Client: The target is a spaetzle-like protein from Diorhabda, possibly one domain of it: MVHHHSFVRPHSHCIYSFCRFNSNFFAGSAILFPDDLNFVLDEAPACATDSTYCEEYEDYPEQHLKNLLNWHQMNKNLFRIDVAPLLDTRDDDEEFVCKSRVTTIFPKIAKNTRNAWKIIINQGDNEEYKQGVVVERCLTAGRKCDVIGEKSQYFITACKQKYIYRRLLSLNDVGLPELDSFKLPSACCCSYRRKFDFRFQWRT

The starting nanobody is: QVQLVESGGALVQPGGSLRLSCAASGFTLSIYLVRWYRQAPGKEREWVAGMMQGGRLRSYEDSVKGRFTISRDDARNTVYLQMNSLKPEDTAVYYCNVFMDGDYWGQGTQVTVSS

This is the structural model for those sequences.
Amino acid sequence: MVHHHSFVRPHSHCIYSFCRFNSNFFAGSAILFPDDLNFVLDEAPACATDSTYCEEYEDYPEQHLKNLLNWHQMNKNLFRIDVAPLLDTRDDDEEFVCKSRVTTIFPKIAKNTRNAWKIIINQGDNEEYKQGVVVERCLTAGRKCDVIGEKSQYFITACKQKYIYRRLLSLNDVGLPELDSFKLPSACCCSYRRKFDFRFQWRT
Amino acid sequence: QVQLVESGGALVQPGGSLRLSCAASGFTLSIYLVRWYRQAPGKEREWVAGMMQGGRLRSYEDSVKGRFTISRDDARNTVYLQMNSLKPEDTAVYYCNVFMDGDYWGQGTQVTVSS
């Protein structure tokens, strides 16, 4: 029996007979082709709303990573967890002009130096094969800095999220381990610029 | 006991289509990384496509993106490579590979694209 596939292209040939509706299927075999998700993504995954990383990723390949870790007997020294931040030397009476949060994250997917998203080896149940990174995220990114005093009248200020690249073990295009550099939140900094144009200072 | 058998290789004209199959036995294919490689005469074996467990993560070499599609039928324990818009440079022996406790390979199937 000759099988004619439903071949219709929108603008190449499909209107030959009568109007074809969209590709709603109501007979024959069900055609369920999930959208392809590359091992390396050019677009941010759904979990990465305004972020450069995710700690949970729906398509994280847990079984493959278990197989990989067992087979390669990977050097455990490649898997490090940053020491908990004792860099917060703030006294109780100190206040920062940009509010931020310092946490340890365990990214499962993140954005590299070429803006590609790659799966990071962070298989959850074994402390020996985790990669933990201390990050600092702005709580008020884009908002004015909490500046006290008279300087606020002369400046336009904004809290800005700063990033650093961290080297982490990830999966390459063929599903094998590869070190790469990933863009992760490092600090929250106040930026400023003067409000005055020099040409408008005649009144003051 | 682990065995991979490729089939479906043929002679086809440029612009044609072909579907390769890789039937697996001795293990459950769906929980492993499965890849297609090809080797043209006088060239090194090169990666073509891969599929992670679960089937949603699929990756392709740049020259075949949009033309080739990797897929899997779990009931038949078989992985496929649908090859469309074939070009003479696609001529090669195609190999199925699975990564388990090492790499396992099939025997290969010959694809020839010529007028």

Where does it sit?

Consultant: Across target loop residues D36 to F39, D59 and P61, the helical stretch from Q63 to W71, and D173 to G175. Numbering is sequential along each chain, not by an antibody scheme. Every structure and outcome here is computed and judged by a model's score, with nothing measured in a lab.

Client: What does F99W, in the binder's CDR3, do?

Consultant: Predicted affinity is about the same, so the starting design remains the baseline. Phenylalanine lies against target H64, L68 and W71. In a shifted pose, the larger tryptophan trades H64 for N67, while binder M52 gains target L171, apparently an even exchange.

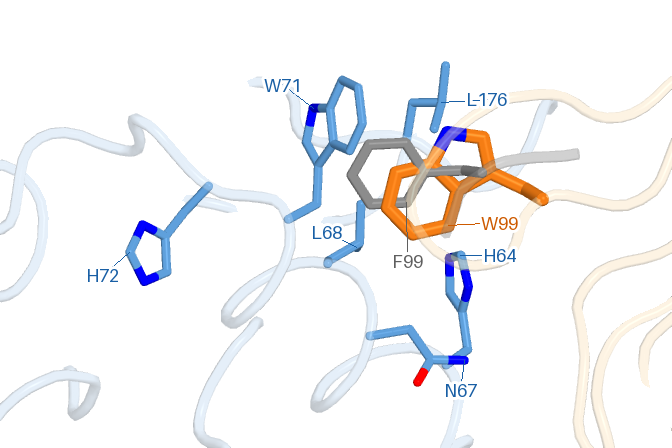
F99W, with the old side chain gray, the new one orange and target residues, including H64, N67, L68 and W71, blue. The close-ups each come from a single predicted structure, whose polar contacts are dashed; a bond that most other predictions lack is treated as absent in the text.

Client: And S59L, in CDR2?

Consultant: That variant is predicted to bind far worse. Serine touches target F39 and hydrogen-bonds to the backbone of target D173, whereas leucine leaves no reliable pose. The spot may need a side chain both small and polar.

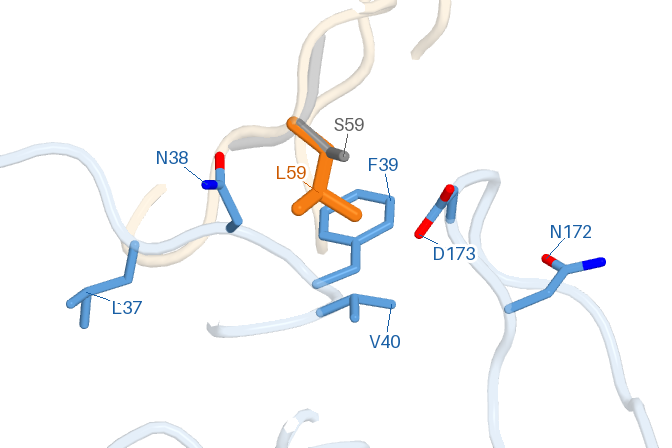
S59L overlaid on the baseline pose, near target N38, F39 and D173.

Client: What about G50Y, also in CDR2?

Consultant: It is expected to hurt badly. Glycine only grazes target F39, and with tyrosine the binder cannot be placed confidently. There may be no room for a side chain.

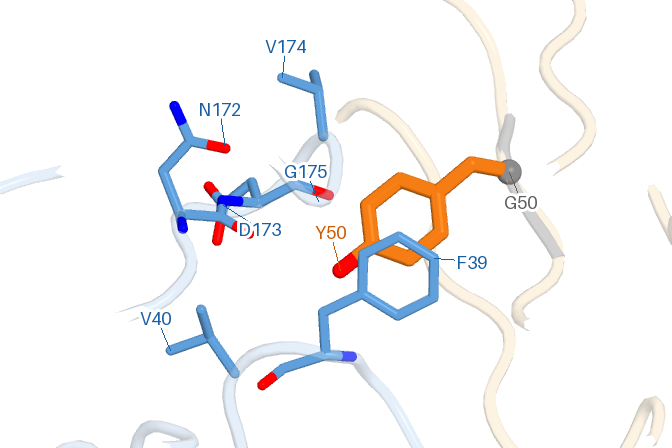
G50Y overlaid on the baseline pose, near target F39, D173 and V174.

Client: How does F99Q fare?

Consultant: Predicted affinity is much lower. No dependable pose replaces phenylalanine's contacts with target H64, L68 and W71. Since tryptophan is tolerated, this helical surface seems to prefer a flat ring to a flexible amide.

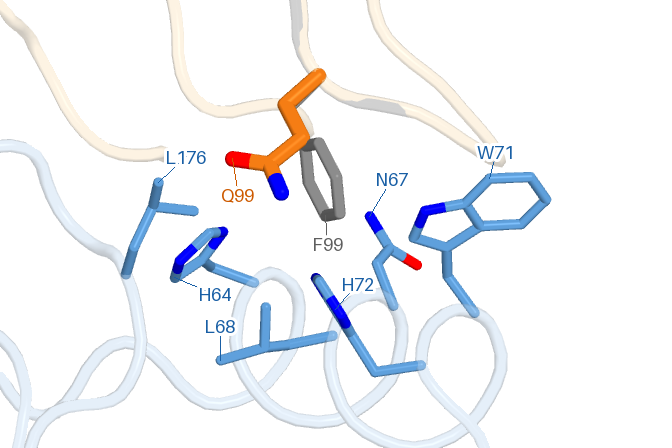
F99Q overlaid on the baseline pose, near target H64, L68 and W71.

Client: And L33A, in CDR1?

Consultant: It is predicted to weaken binding greatly. Leucine nestles against target F39, H64 and G175, while the alanine variant has no convincing placement. Trimming it to a methyl probably leaves a hydrophobic gap.

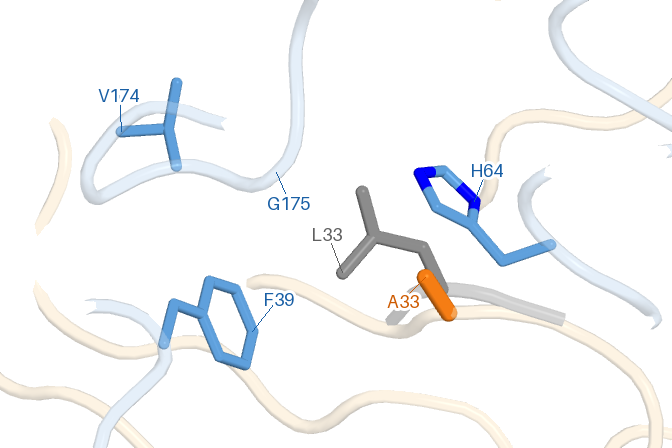
L33A overlaid on the baseline pose, near target F39, H64 and G175.

Client: What happens with G55A, in CDR2?

Consultant: It is predicted to bind better and becomes the baseline. Neither residue steadily touches the target, but the pose moves: binder F99 gains target H72, binder W47 leaves target D173, and binder R58 loses its backbone hydrogen bond with target N38. Alanine may restrict the loop's flexibility, though the contacts don't settle the cause.

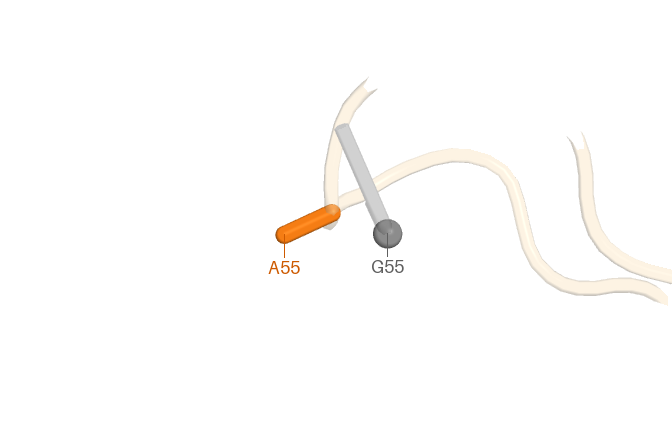
G55A, with no target residue close enough to draw.

Client: What about Y32D, in CDR1?

Consultant: It is far inferior by the score. Tyrosine rests against target N67, and aspartate yields no trustworthy pose. A short, charged group presumably cannot replace the ring's broad surface.

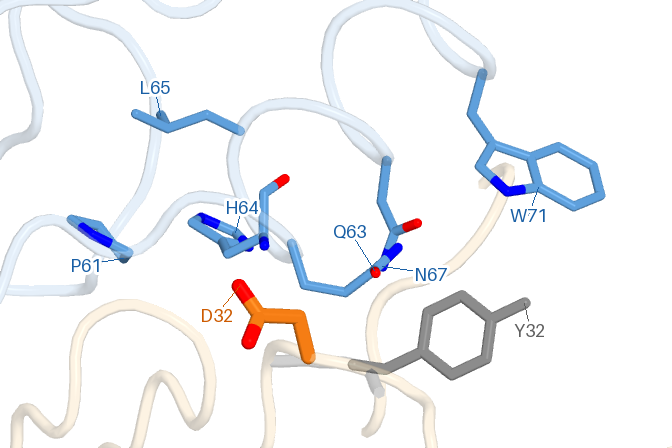
Y32D overlaid on the baseline pose, near target H64, N67 and W71.

Client: And L57M, in CDR2?

Consultant: Predicted affinity is far lower. Leucine fits a hydrophobic patch of target L37, F39 and P61, but with methionine the placement is uncertain. Both are nonpolar, so leucine's branched shape probably matters.

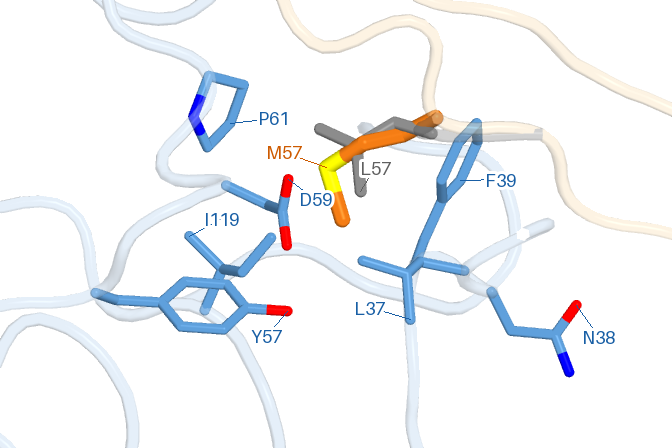
L57M overlaid on the baseline pose, near target L37, F39 and P61.

Client: How about its neighbor, with R56M?

Consultant: That substitution is expected to hurt severely. Arginine lies along target L37 and D59, sharing a backbone hydrogen bond with the former and a salt bridge with the latter. Methionine gives no reliable pose, plausibly because it cannot form that bridge.

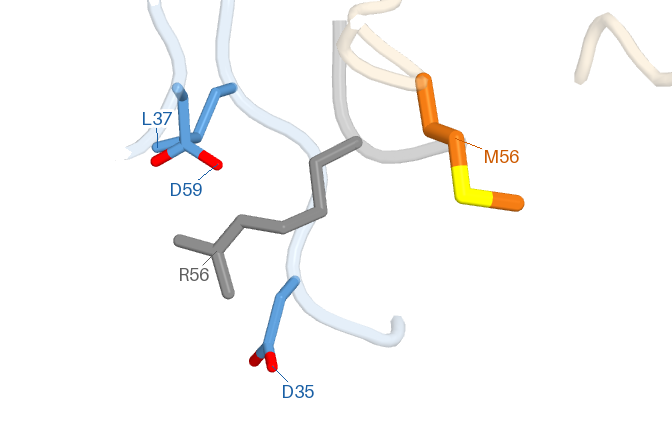
R56M overlaid on the baseline pose, near target D35, L37 and D59.

Client: What does G50N do?

Consultant: It is predicted to bind much worse. Glycine's light touch on target F39 gives way to an uncertain placement, as with tyrosine. Even a modest side chain may crowd this spot or distort the backbone.

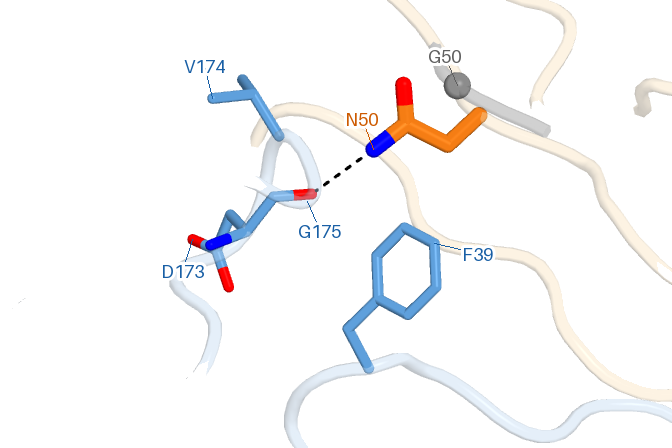
G50N with target F39, D173, V174 and G175.

Client: And R56K?

Consultant: It is predicted to weaken binding sharply. In a shifted pose, lysine merely brushes target L37, without arginine's backbone hydrogen bond or its salt bridge to target D59. Positive charge alone appears insufficient; arginine's reach and flat guanidinium group may be needed.

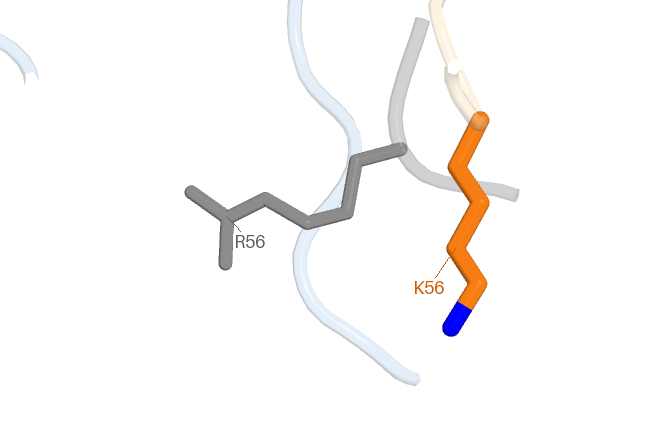
R56K with the baseline binder overlaid on the new pose and no target residue close enough to draw.

Client: What about G54N, in CDR2?

Consultant: Predicted affinity is higher, and it joins G55A in the baseline. Glycine has no steady target contact, whereas asparagine hydrogen-bonds to target D59 as the pose adjusts. An amide is a good donor to a carboxylate, which likely explains the gain.

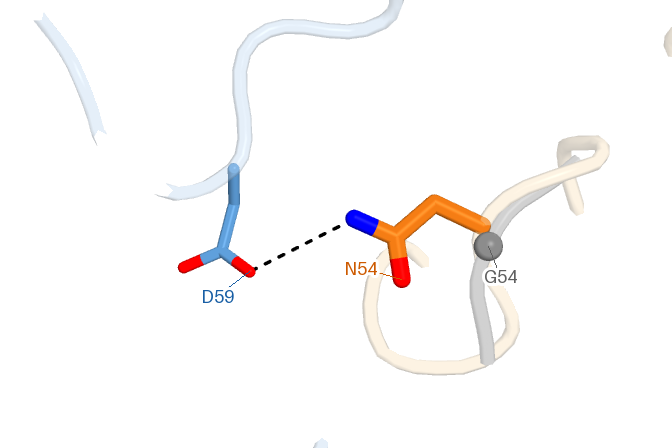
G54N with target D59.

Client: How does R35L, in CDR1, fare?

Consultant: By the score it is greatly inferior. Arginine only skims target V174 and L176, yet leucine leaves no credible pose. Such faint contacts don't explain so large a loss.

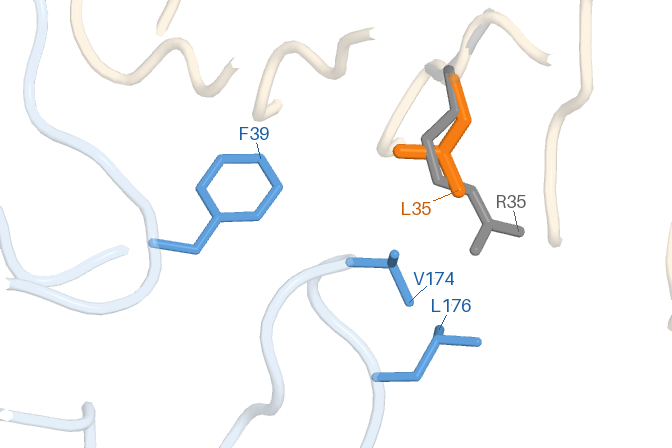
R35L overlaid on the baseline pose, near target F39, V174 and L176.

Client: And S59A?

Consultant: It is expected to hurt a great deal. Alanine still touches target F39, as serine does, but the pose changes. Binder I31 loses target Q63 and its backbone hydrogen bond to target N67, and binder F99 loses target L176. Together with S59L, this suggests the hydroxyl helps seat the binder, although this baseline already lacks the hydrogen bond to target D173.

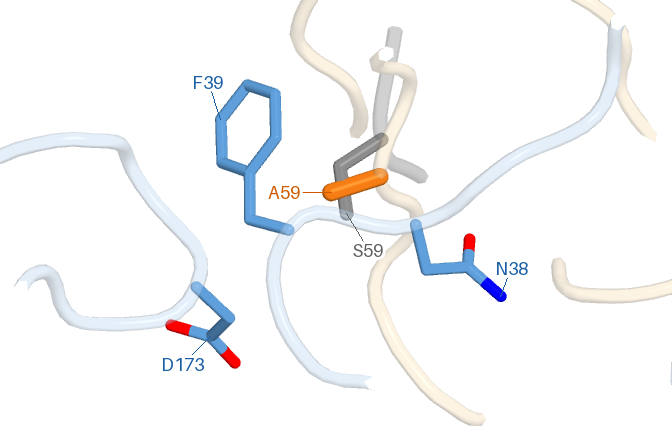
S59A with target N38, F39 and D173.

Client: What happens with M52L, in CDR2?

Consultant: The variant is predicted to bind far worse. Leucine meets the same target residues as methionine, F39, P61 and H64, and binder S59 even regains its hydrogen bond to the target D173 backbone. The contacts don't account for the result; perhaps an unbranched chain fits more comfortably.

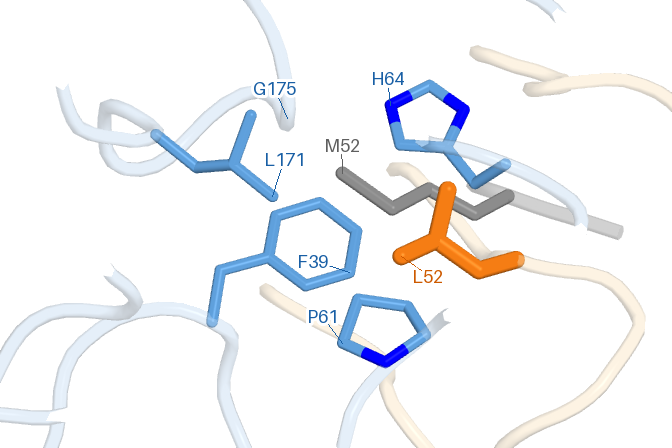
M52L with target F39, P61 and H64.

Client: And F99H?

Consultant: It is predicted to strengthen binding, and the baseline takes it on. In this pose phenylalanine contacts target L68, H72 and L176. Histidine gives up L68, keeps the others and hydrogen-bonds to H72. Elsewhere, binder Y32 gains target W71, while binder I31 and R56 lose packing against target Q63 and D59, respectively. A ring that can also hydrogen-bond seems to suit this partly polar surface.

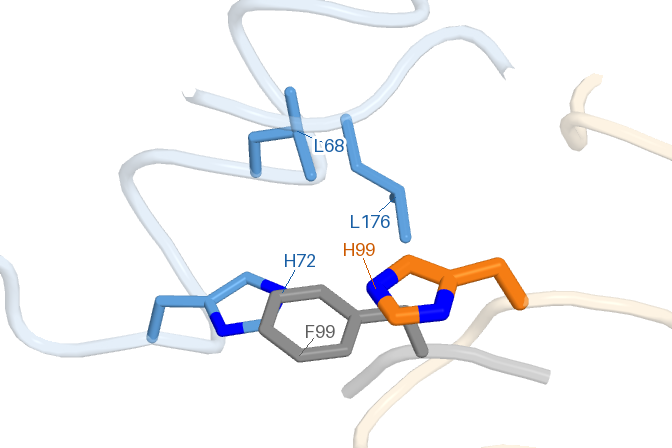
F99H with target L68, H72 and L176.

Client: What about R35Q?

Consultant: Predicted affinity is much lower. Instead of grazing target V174 and L176, the new residue hydrogen-bonds to the backbone of target G149 in a shifted pose. Binder Y32 loses target W71, and binder R58 loses its backbone pairing with target L37. Given R35L too, arginine may support the binder's orientation indirectly.

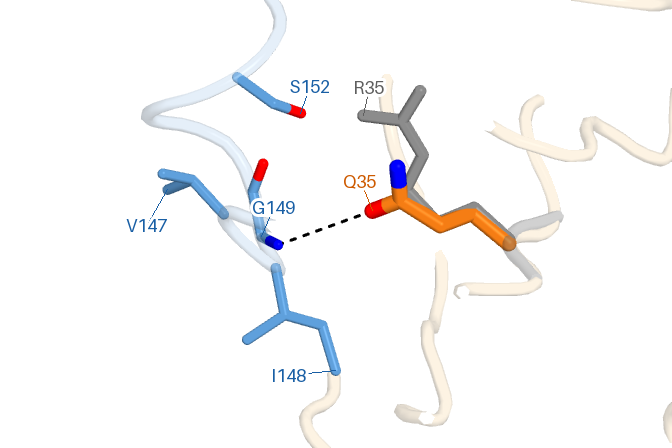
R35Q with the baseline binder overlaid on the new pose, near target V147, I148, G149 and S152.

Client: How does I31S, in CDR1, fare?

Consultant: It is about level by the score, so the baseline stays. Both residues hydrogen-bond to target N67 through their backbone, which may explain the tolerance. As the pose shifts, binder Q53 gains target H64 and binder A55 and R58 reach target F33, while binder Y32 loses target N67.

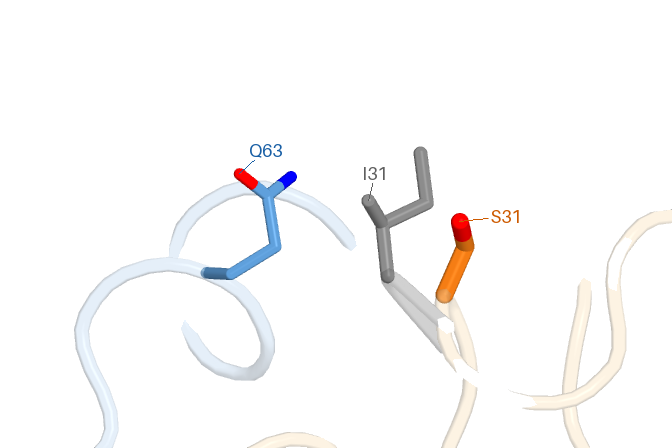
I31S with target Q63.

Client: Which design comes out best overall?

Consultant: The one carrying G54N, G55A and F99H: QVQLVESGGALVQPGGSLRLSCAASGFTLSIYLVRWYRQAPGKEREWVAGMMQNARLRSYEDSVKGRFTISRDDARNTVYLQMNSLKPEDTAVYYCNVHMDGDYWGQGTQVTVSS

Its predicted affinity is far higher than the starting design's, though confidence in the modelled interface is only moderate.

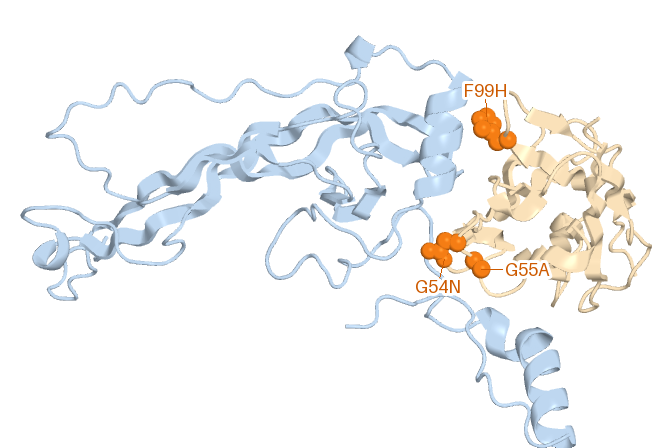
The final complex, with the target pale blue, the binder pale orange and the side chains from G54N, G55A and F99H as orange spheres.

Client: So what does this target want from a binder?

Consultant: The predictions favor closely fitted hydrophobic side chains around target F39, P61 and H64, supplied by binder L33, M52 and L57. Beside that core, they favor binder R56 and N54 as partners for target D59, with the backbones of binder R56 and R58 pairing with target L37. Along the target helix they prefer rings: binder Y32 against target N67 and W71, and binder H99 against target H72. They also favor alanine at binder position 55 and keeping binder G50, S59 and R35.

They argue against adding a side chain at binder position 50, shortening L33, or replacing the rings with aspartate at 32 or glutamine at 99. Even conservative substitutions call for caution, since M52L, L57M and R56K are all predicted to weaken binding greatly.